Engineer: The target is an antibiotic biosynthesis monooxygenase from Halobacteriaceae.

Target sequence: MIVVQNRFEIAPGYEEAFVERFSERRGEVESQPGFHHFQLLSPATEDTETFVSMSYWDSLSAYQAWTESEAFERAHDRDAPREMFESHPTLEIHEVELEAGRFTTDA

Starting minibinder: MKTIEEYEKALAKLLRSFDPKDPESRKKIKAFGIDFARFAFKNGYSYADIAQVFKNVGRMLGDDYGKYFNLFSYFNIMAKIALYELRHQ

Here is the predicted structure of the unmutated complex.
Amino acid sequence: MIVVQNRFEIAPGYEEAFVERFSERRGEVESQPGFHHFQLLSPATEDTETFVSMSYWDSLSAYQAWTESEAFERAHDRDAPREMFESHPTLEIHEVELEAGRFTTDA
Amino acid sequence: MKTIEEYEKALAKLLRSFDPKDPESRKKIKAFGIDFARFAFKNGYSYADIAQVFKNVGRMLGDDYGKYFNLFSYFNIMAKIALYELRHQ
Repeated sequence: MIVVQNRFEIAPGYEEAFVERFSERRGEVESQPGFHHFQLLSPATEDTETFVSMSYWDSLSAYQAWTESEAFERAHDRDAPREMFESHPTLEIHEVELEAGRFTTDA
Repeated sequence: MKTIEEYEKALAKLLRSFDPKDPESRKKIKAFGIDFARFAFKNGYSYADIAQVFKNVGRMLGDDYGKYFNLFSYFNIMAKIALYELRHQ
């Protein structure tokens, strides 16, 4: 299992608009082969400055197939406001070496 | 192409030439990402060196950055995956 992280430096005042962009695109990814889970993380403490998108996939091949799909193109069809991002997002791809606990998204 | 600077200029030009009505345009971005990954692998460039390429191309795009943001991200994904595969063959 891999996790794909995009780390975003979001300009002050754009936080809500940024989250809304992800809410609109999320519906496409949830039906993709090999998709497991998605989280959008916001800063929780004053010294935490970045937002992070976390997506979990069976394999790197599954993630790559998603990025090449028409569903991915539809999810990324909107221009990004230049002023929303202080820098281009940092892409990090990790292999899950150890997993414990559970995601608590059921309320 | 033989230098990082040549790749930077070519990428900026490729992104600006993108035609959403031409299905080959996206394939060209993928092919360019794979070609860049081979260049980076052959020349021993680090991920930090590659990150600088993205910074430089972002500067070349200027006010158009937002227009090409998603295509630029697509290039980054294709290049990073291709480089990873080359290193783990």

Analyst: All structures and outcomes here are computer predictions, not measurements.

Engineer: The first round is K80H, in binder helix 4. Lys80 rests against the target's Leu91 and hydrogen-bonds to its backbone. How does histidine do?

Analyst: It comes out ahead in the prediction and becomes the incumbent, the design that further mutations build on. His80 still lies against Leu91 but lacks the hydrogen bond, so the contacts don't explain the gain.

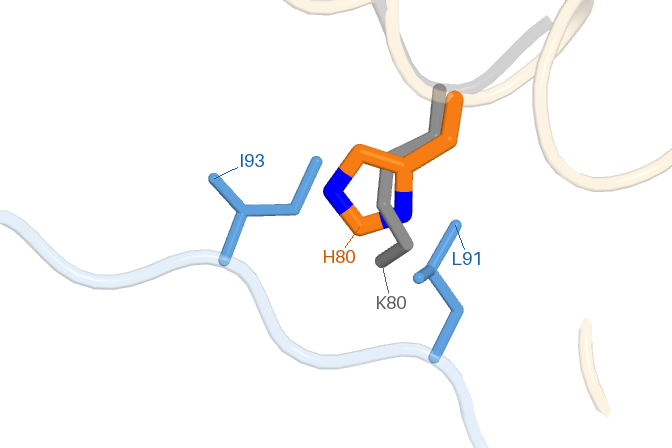
K80H beside target Leu91 and Ile93, with the old side chain gray, the new one orange and target residues blue. Only one of the repeated predictions is pictured each time, with dashes for its possible hydrogen bonds; only those that persist from model to model count as bonds in the text.

Engineer: What about F72L? The binder's Phe72, also in helix 4, leans on target His88.

Analyst: That falls far behind, and Phe72 stays. The variant has no reliable placement on the target, leaving the cause unclear.

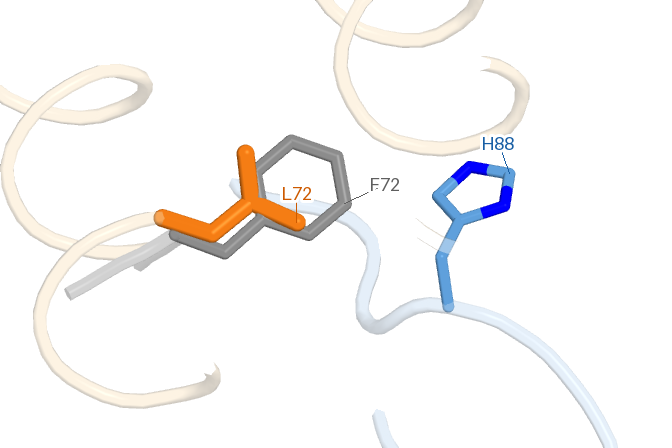
F72L beside target His88.

Engineer: In the same helix, Lys67 only grazes the target's loop residues Asp79 and Ala80. What does K67H do?

Analyst: It comes out level and isn't kept. His67 meets Asp79 and hydrogen-bonds to it, and contacts appear with target Leu91 and Ile93. Extra contacts need not improve predicted binding.

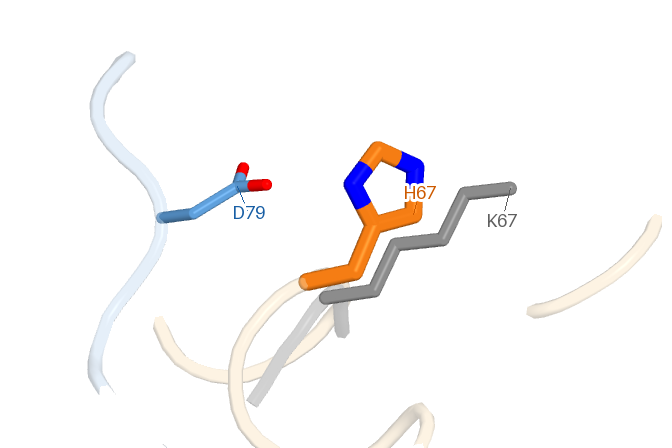
K67H beside target Asp79.

Engineer: And Y74E? Tyr74, in helix 4, brushes the target's Thr67, Glu68 and Phe72.

Analyst: The prediction puts it far behind. Glu74 settles against target Phe72, but binder Lys30 loses its salt bridge to Glu68, and binder Arg26 its bond to Thr67. A negative charge near Glu68 may be repelled.

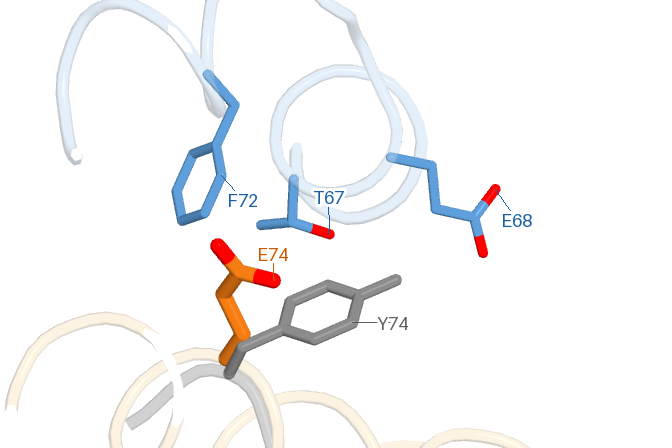
Y74E with target Thr67, Glu68 and Phe72.

Engineer: Arg26, in binder helix 2, forms a salt bridge with target Glu73 and hydrogen-bonds to the backbone of target Thr67. How does R26Q fare?

Analyst: It ends up far behind. Gln26 makes no lasting target contact, and the Lys30 salt bridge goes too, despite new contacts from helix 3. Arginine's charge and reach probably anchor this edge.

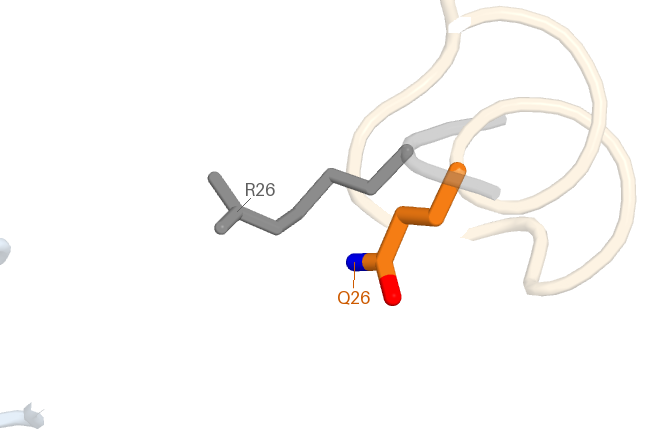
R26Q, with the old binder overlaid on the new pose and no target residue near enough to draw.

Engineer: Phe69, in helix 4, nestles among target Ala80, Phe85, His88 and Pro89. What happens with F69W?

Analyst: It comes out behind. Trp69 touches the same residues, but binder Gly66 loses its backbone hydrogen bond to Ala80. The larger ring may nudge the target's loop away.

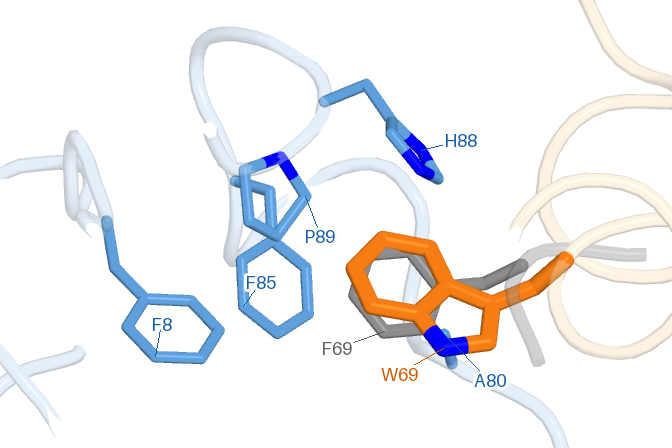
F69W among target Phe8, Ala80, Phe85, His88 and Pro89.

Engineer: K67N returns to the lysine that skims target Asp79 and Ala80. Where does it land?

Analyst: Far behind the incumbent. Asn67 hardly reaches Asp79, and binder Arg26 and Gly66 lose their bonds to the target's backbone. Since histidine is tolerated, lost charge alone is an unlikely cause; asparagine may suit the helix poorly.

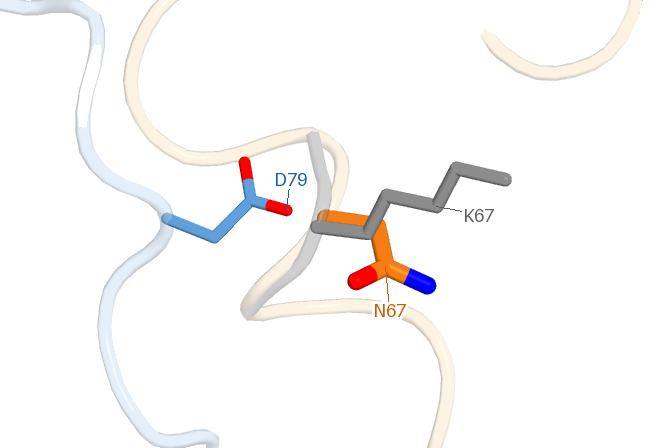
K67N beside target Asp79.

Engineer: What about G66K? Gly66, early in helix 4, bonds backbone to backbone with target Ala80.

Analyst: It trails far behind in the prediction, with no dependable bound arrangement. Lysine's charge might be unwelcome near target Arg82, but no contacts confirm that.

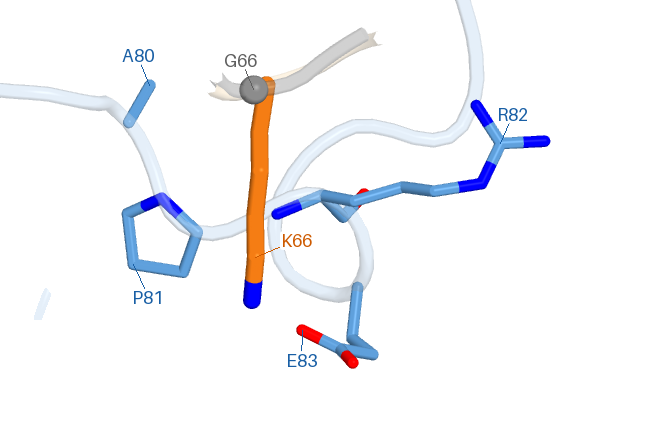
G66K overlaid on the earlier design's pose, near target Ala80, Pro81, Arg82 and Glu83.

Engineer: K9E reverses a charge in binder helix 1, where Lys9 has no consistent target contact. Does it matter?

Analyst: The prediction is about even, so Lys9 stays. The glutamate doesn't engage the target either, which probably explains the tie.

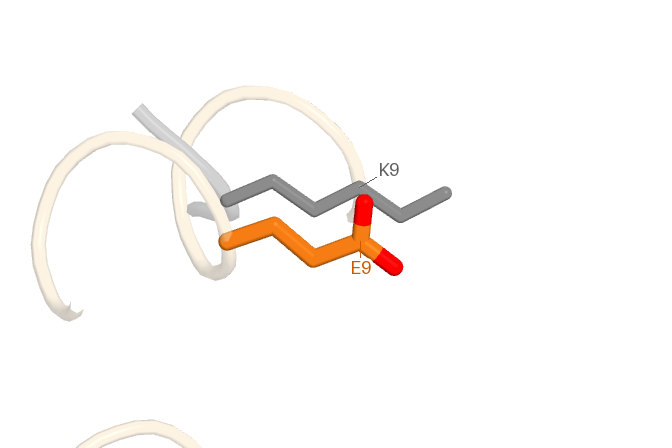
K9E, with no target residue near enough to draw.

Engineer: R26L puts leucine in place of the arginine that holds target Thr67 and Glu73. The result?

Analyst: It comes out far behind. Leu26 just grazes Glu73, and binder Ser73 loses its hydrogen bond to target His88. Like glutamine, leucine cannot form the salt bridge, a likely reason both suffer.

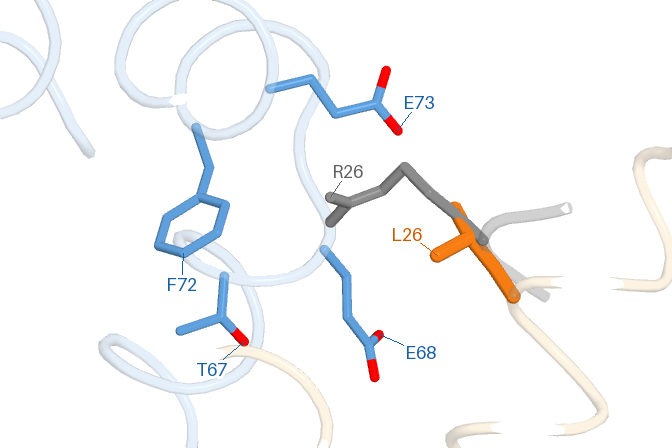
R26L with target Thr67, Glu68, Phe72 and Glu73.

Engineer: Lys30, a turn along helix 2, lies against target Glu68 in a salt bridge. How does K30F do?

Analyst: It drops far behind, so the incumbent still carries only K80H. No trustworthy pose emerges, but an aromatic ring is presumably a poor partner for a carboxylate.

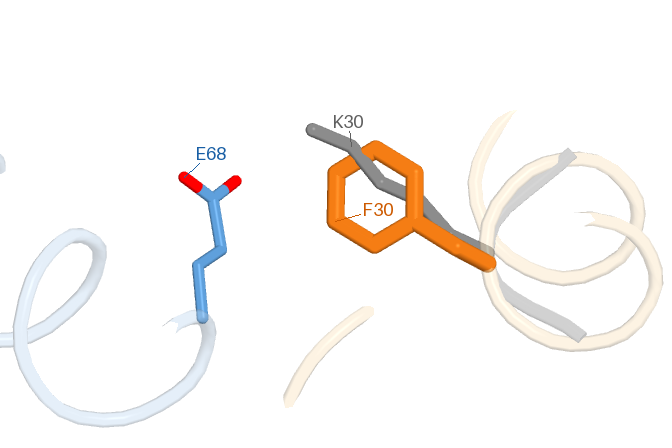
K30F beside target Glu68.

Engineer: And F54A, in binder helix 3? Phe54 has no stable contact with the target.

Analyst: This comes out ahead and joins the incumbent. Ala54 sits against target His88, while binder Lys55 gains hydrogen bonds to target Ser87, Thr90 and the His88 backbone. Removing the ring may let helix 3 settle closer.

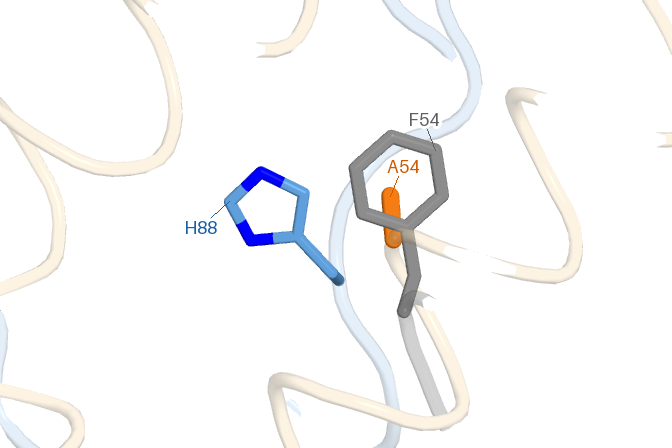
F54A beside target His88.

Engineer: With Ala54 in place, what does F72L do? Binder Phe72 still leans on target His88.

Analyst: Now it comes out far ahead in the prediction and is kept. Leu72 retains the His88 contact, and binder Lys30 and Asp63 gain packing against target Glu68 and Arg82, respectively. Only F54A separates this from the earlier round, suggesting that positions 54 and 72 jointly shape the fit around His88.

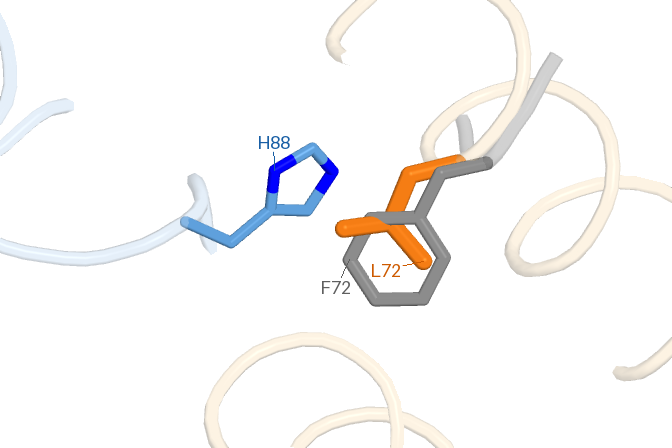
F72L next to target His88.

Engineer: Asp63, in a binder loop, lies against target Arg82 and pairs with its charge. What about D63R?

Analyst: It comes out roughly level, and Asp63 stays. Arg63 still touches Arg82 without the salt bridge, so that charge pair seems to contribute little.

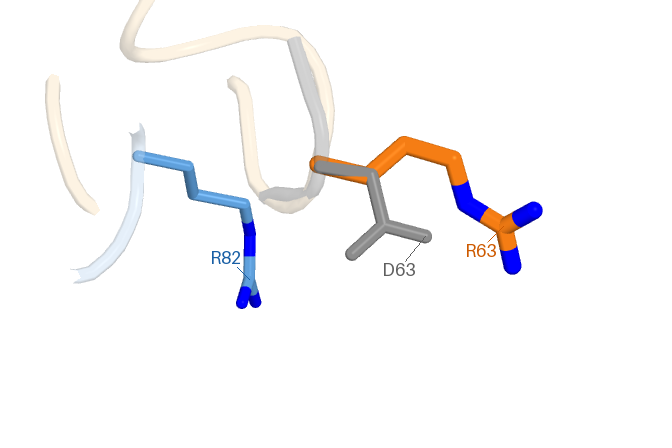
D63R beside target Arg82.

Engineer: G66I replaces the glycine whose backbone bonds to target Ala80. How does it compare?

Analyst: About even, and it isn't adopted. Ile66 trades that bond for packing against target Ala80, Pro81, Arg82 and Phe85, which may compensate. Glycine is thus replaceable here, though the incumbent has changed since G66K, so lysine and isoleucine aren't directly comparable.

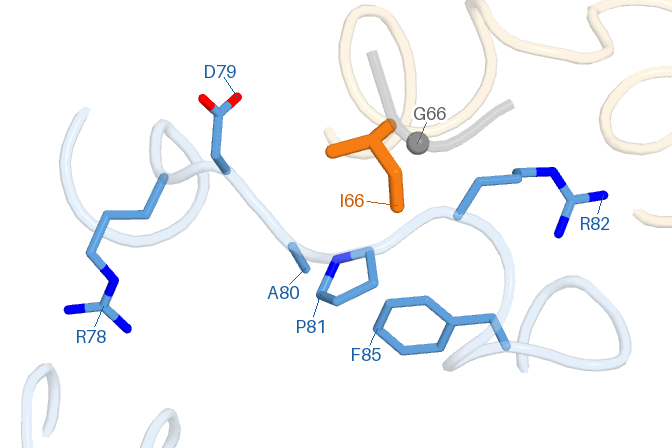
G66I along the target loop, including Ala80, Pro81, Arg82 and Phe85.

Engineer: Ala51, in helix 3, makes no sustained target contact. What does A51N bring?

Analyst: It moves ahead in the prediction and is carried forward. Asn51 reaches target Thr90 and Leu91 and hydrogen-bonds to the Leu91 backbone. Its amide probably suits an available backbone group on that strand, which alanine's methyl cannot bond to.

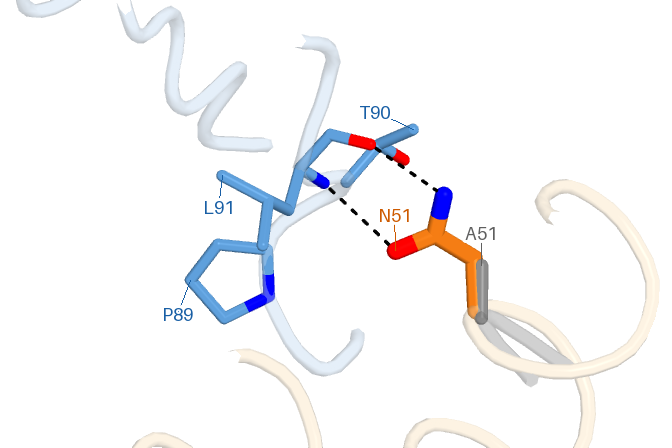
A51N with target Pro89, Thr90 and Leu91.

Engineer: In this incumbent, His80 both touches target Leu91 and hydrogen-bonds to its backbone. And H80M?

Analyst: It draws level, so His80 remains. Met80 keeps the packing without the bond, and binder Asn76 also meets Leu91. A hydrogen bond from position 80 appears dispensable.

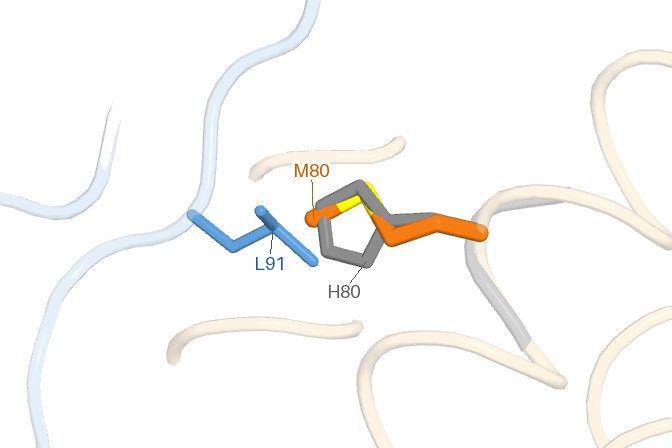
H80M beside target Leu91.

Engineer: Y74F removes the hydroxyl from Tyr74, which lightly touches target Thr67 and Glu68. Any effect?

Analyst: The prediction is essentially unchanged, and tyrosine stays. Phe74 makes the same light contacts, so glutamate's setback more likely reflects added charge or the missing ring.

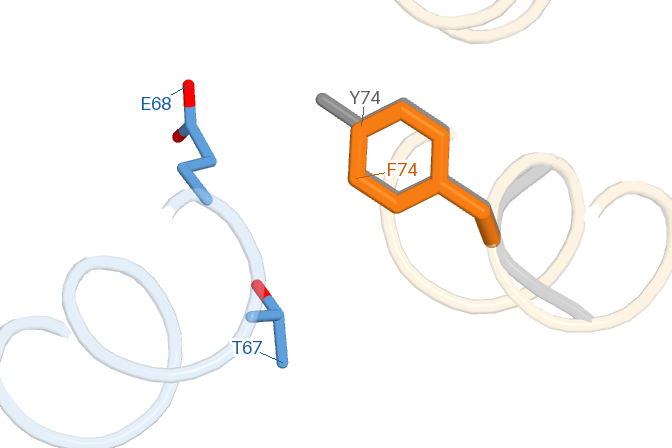
Y74F with target Thr67 and Glu68.

Engineer: What about F69M, where the ring sits among target Ala80, Phe85, His88 and Pro89?

Analyst: It comes out about even and isn't kept. Met69 holds only Ala80 and Phe85, while binder Asn70 gains a hydrogen bond to target Arg25. The site seems to accept a flexible hydrophobic chain more readily than bulky tryptophan.

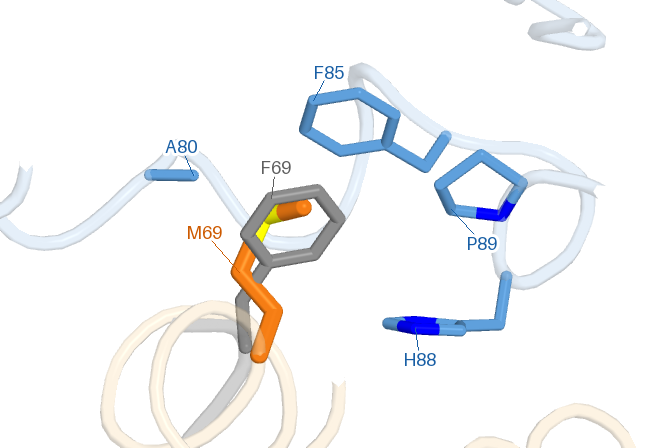
F69M among target Ala80, Phe85, His88 and Pro89.

Engineer: Which design is best overall?

Analyst: The one carrying A51N/F54A/F72L/K80H, which comes out far ahead of the start and has a confidently predicted interface.

Its sequence: MKTIEEYEKALAKLLRSFDPKDPESRKKIKAFGIDFARFAFKNGYSYADINQVAKNVGRMLGDDYGKYFNLLSYFNIMAHIALYELRHQ

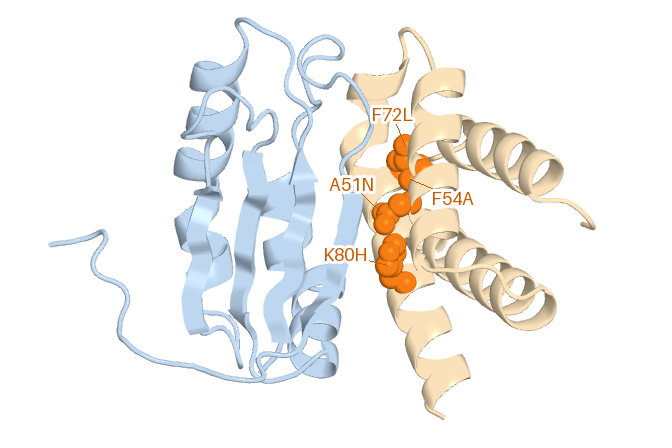
The final complex, with the target pale blue, the binder pale orange and side chains that differ from the start as orange spheres.

Engineer: So what does this target want from a binder?

Analyst: The predictions favor long, positive side chains at binder positions 26 and 30, facing target Glu73 and Glu68. Around target His88, they favor a small Ala54 together with Leu72, with hydrogen bonds from binder Lys55, Tyr65 and Ser73. Target Leu91 is best met by an amide at 51 and histidine or methionine at 80, and the patch at target Ala80 and Phe85 by phenylalanine or methionine at 69.

The modelled interface also sets binder Ile77, Ile81 and Tyr84 along the target helix bearing Leu60 and Tyr63, and bonds binder Asn70 to the target's backbone, though no round varies these.

The predictions disfavor glutamine or leucine at 26, phenylalanine at 30, lysine at 66, asparagine at 67, tryptophan at 69, glutamate at 74, and leucine at 72 while Phe54 remains.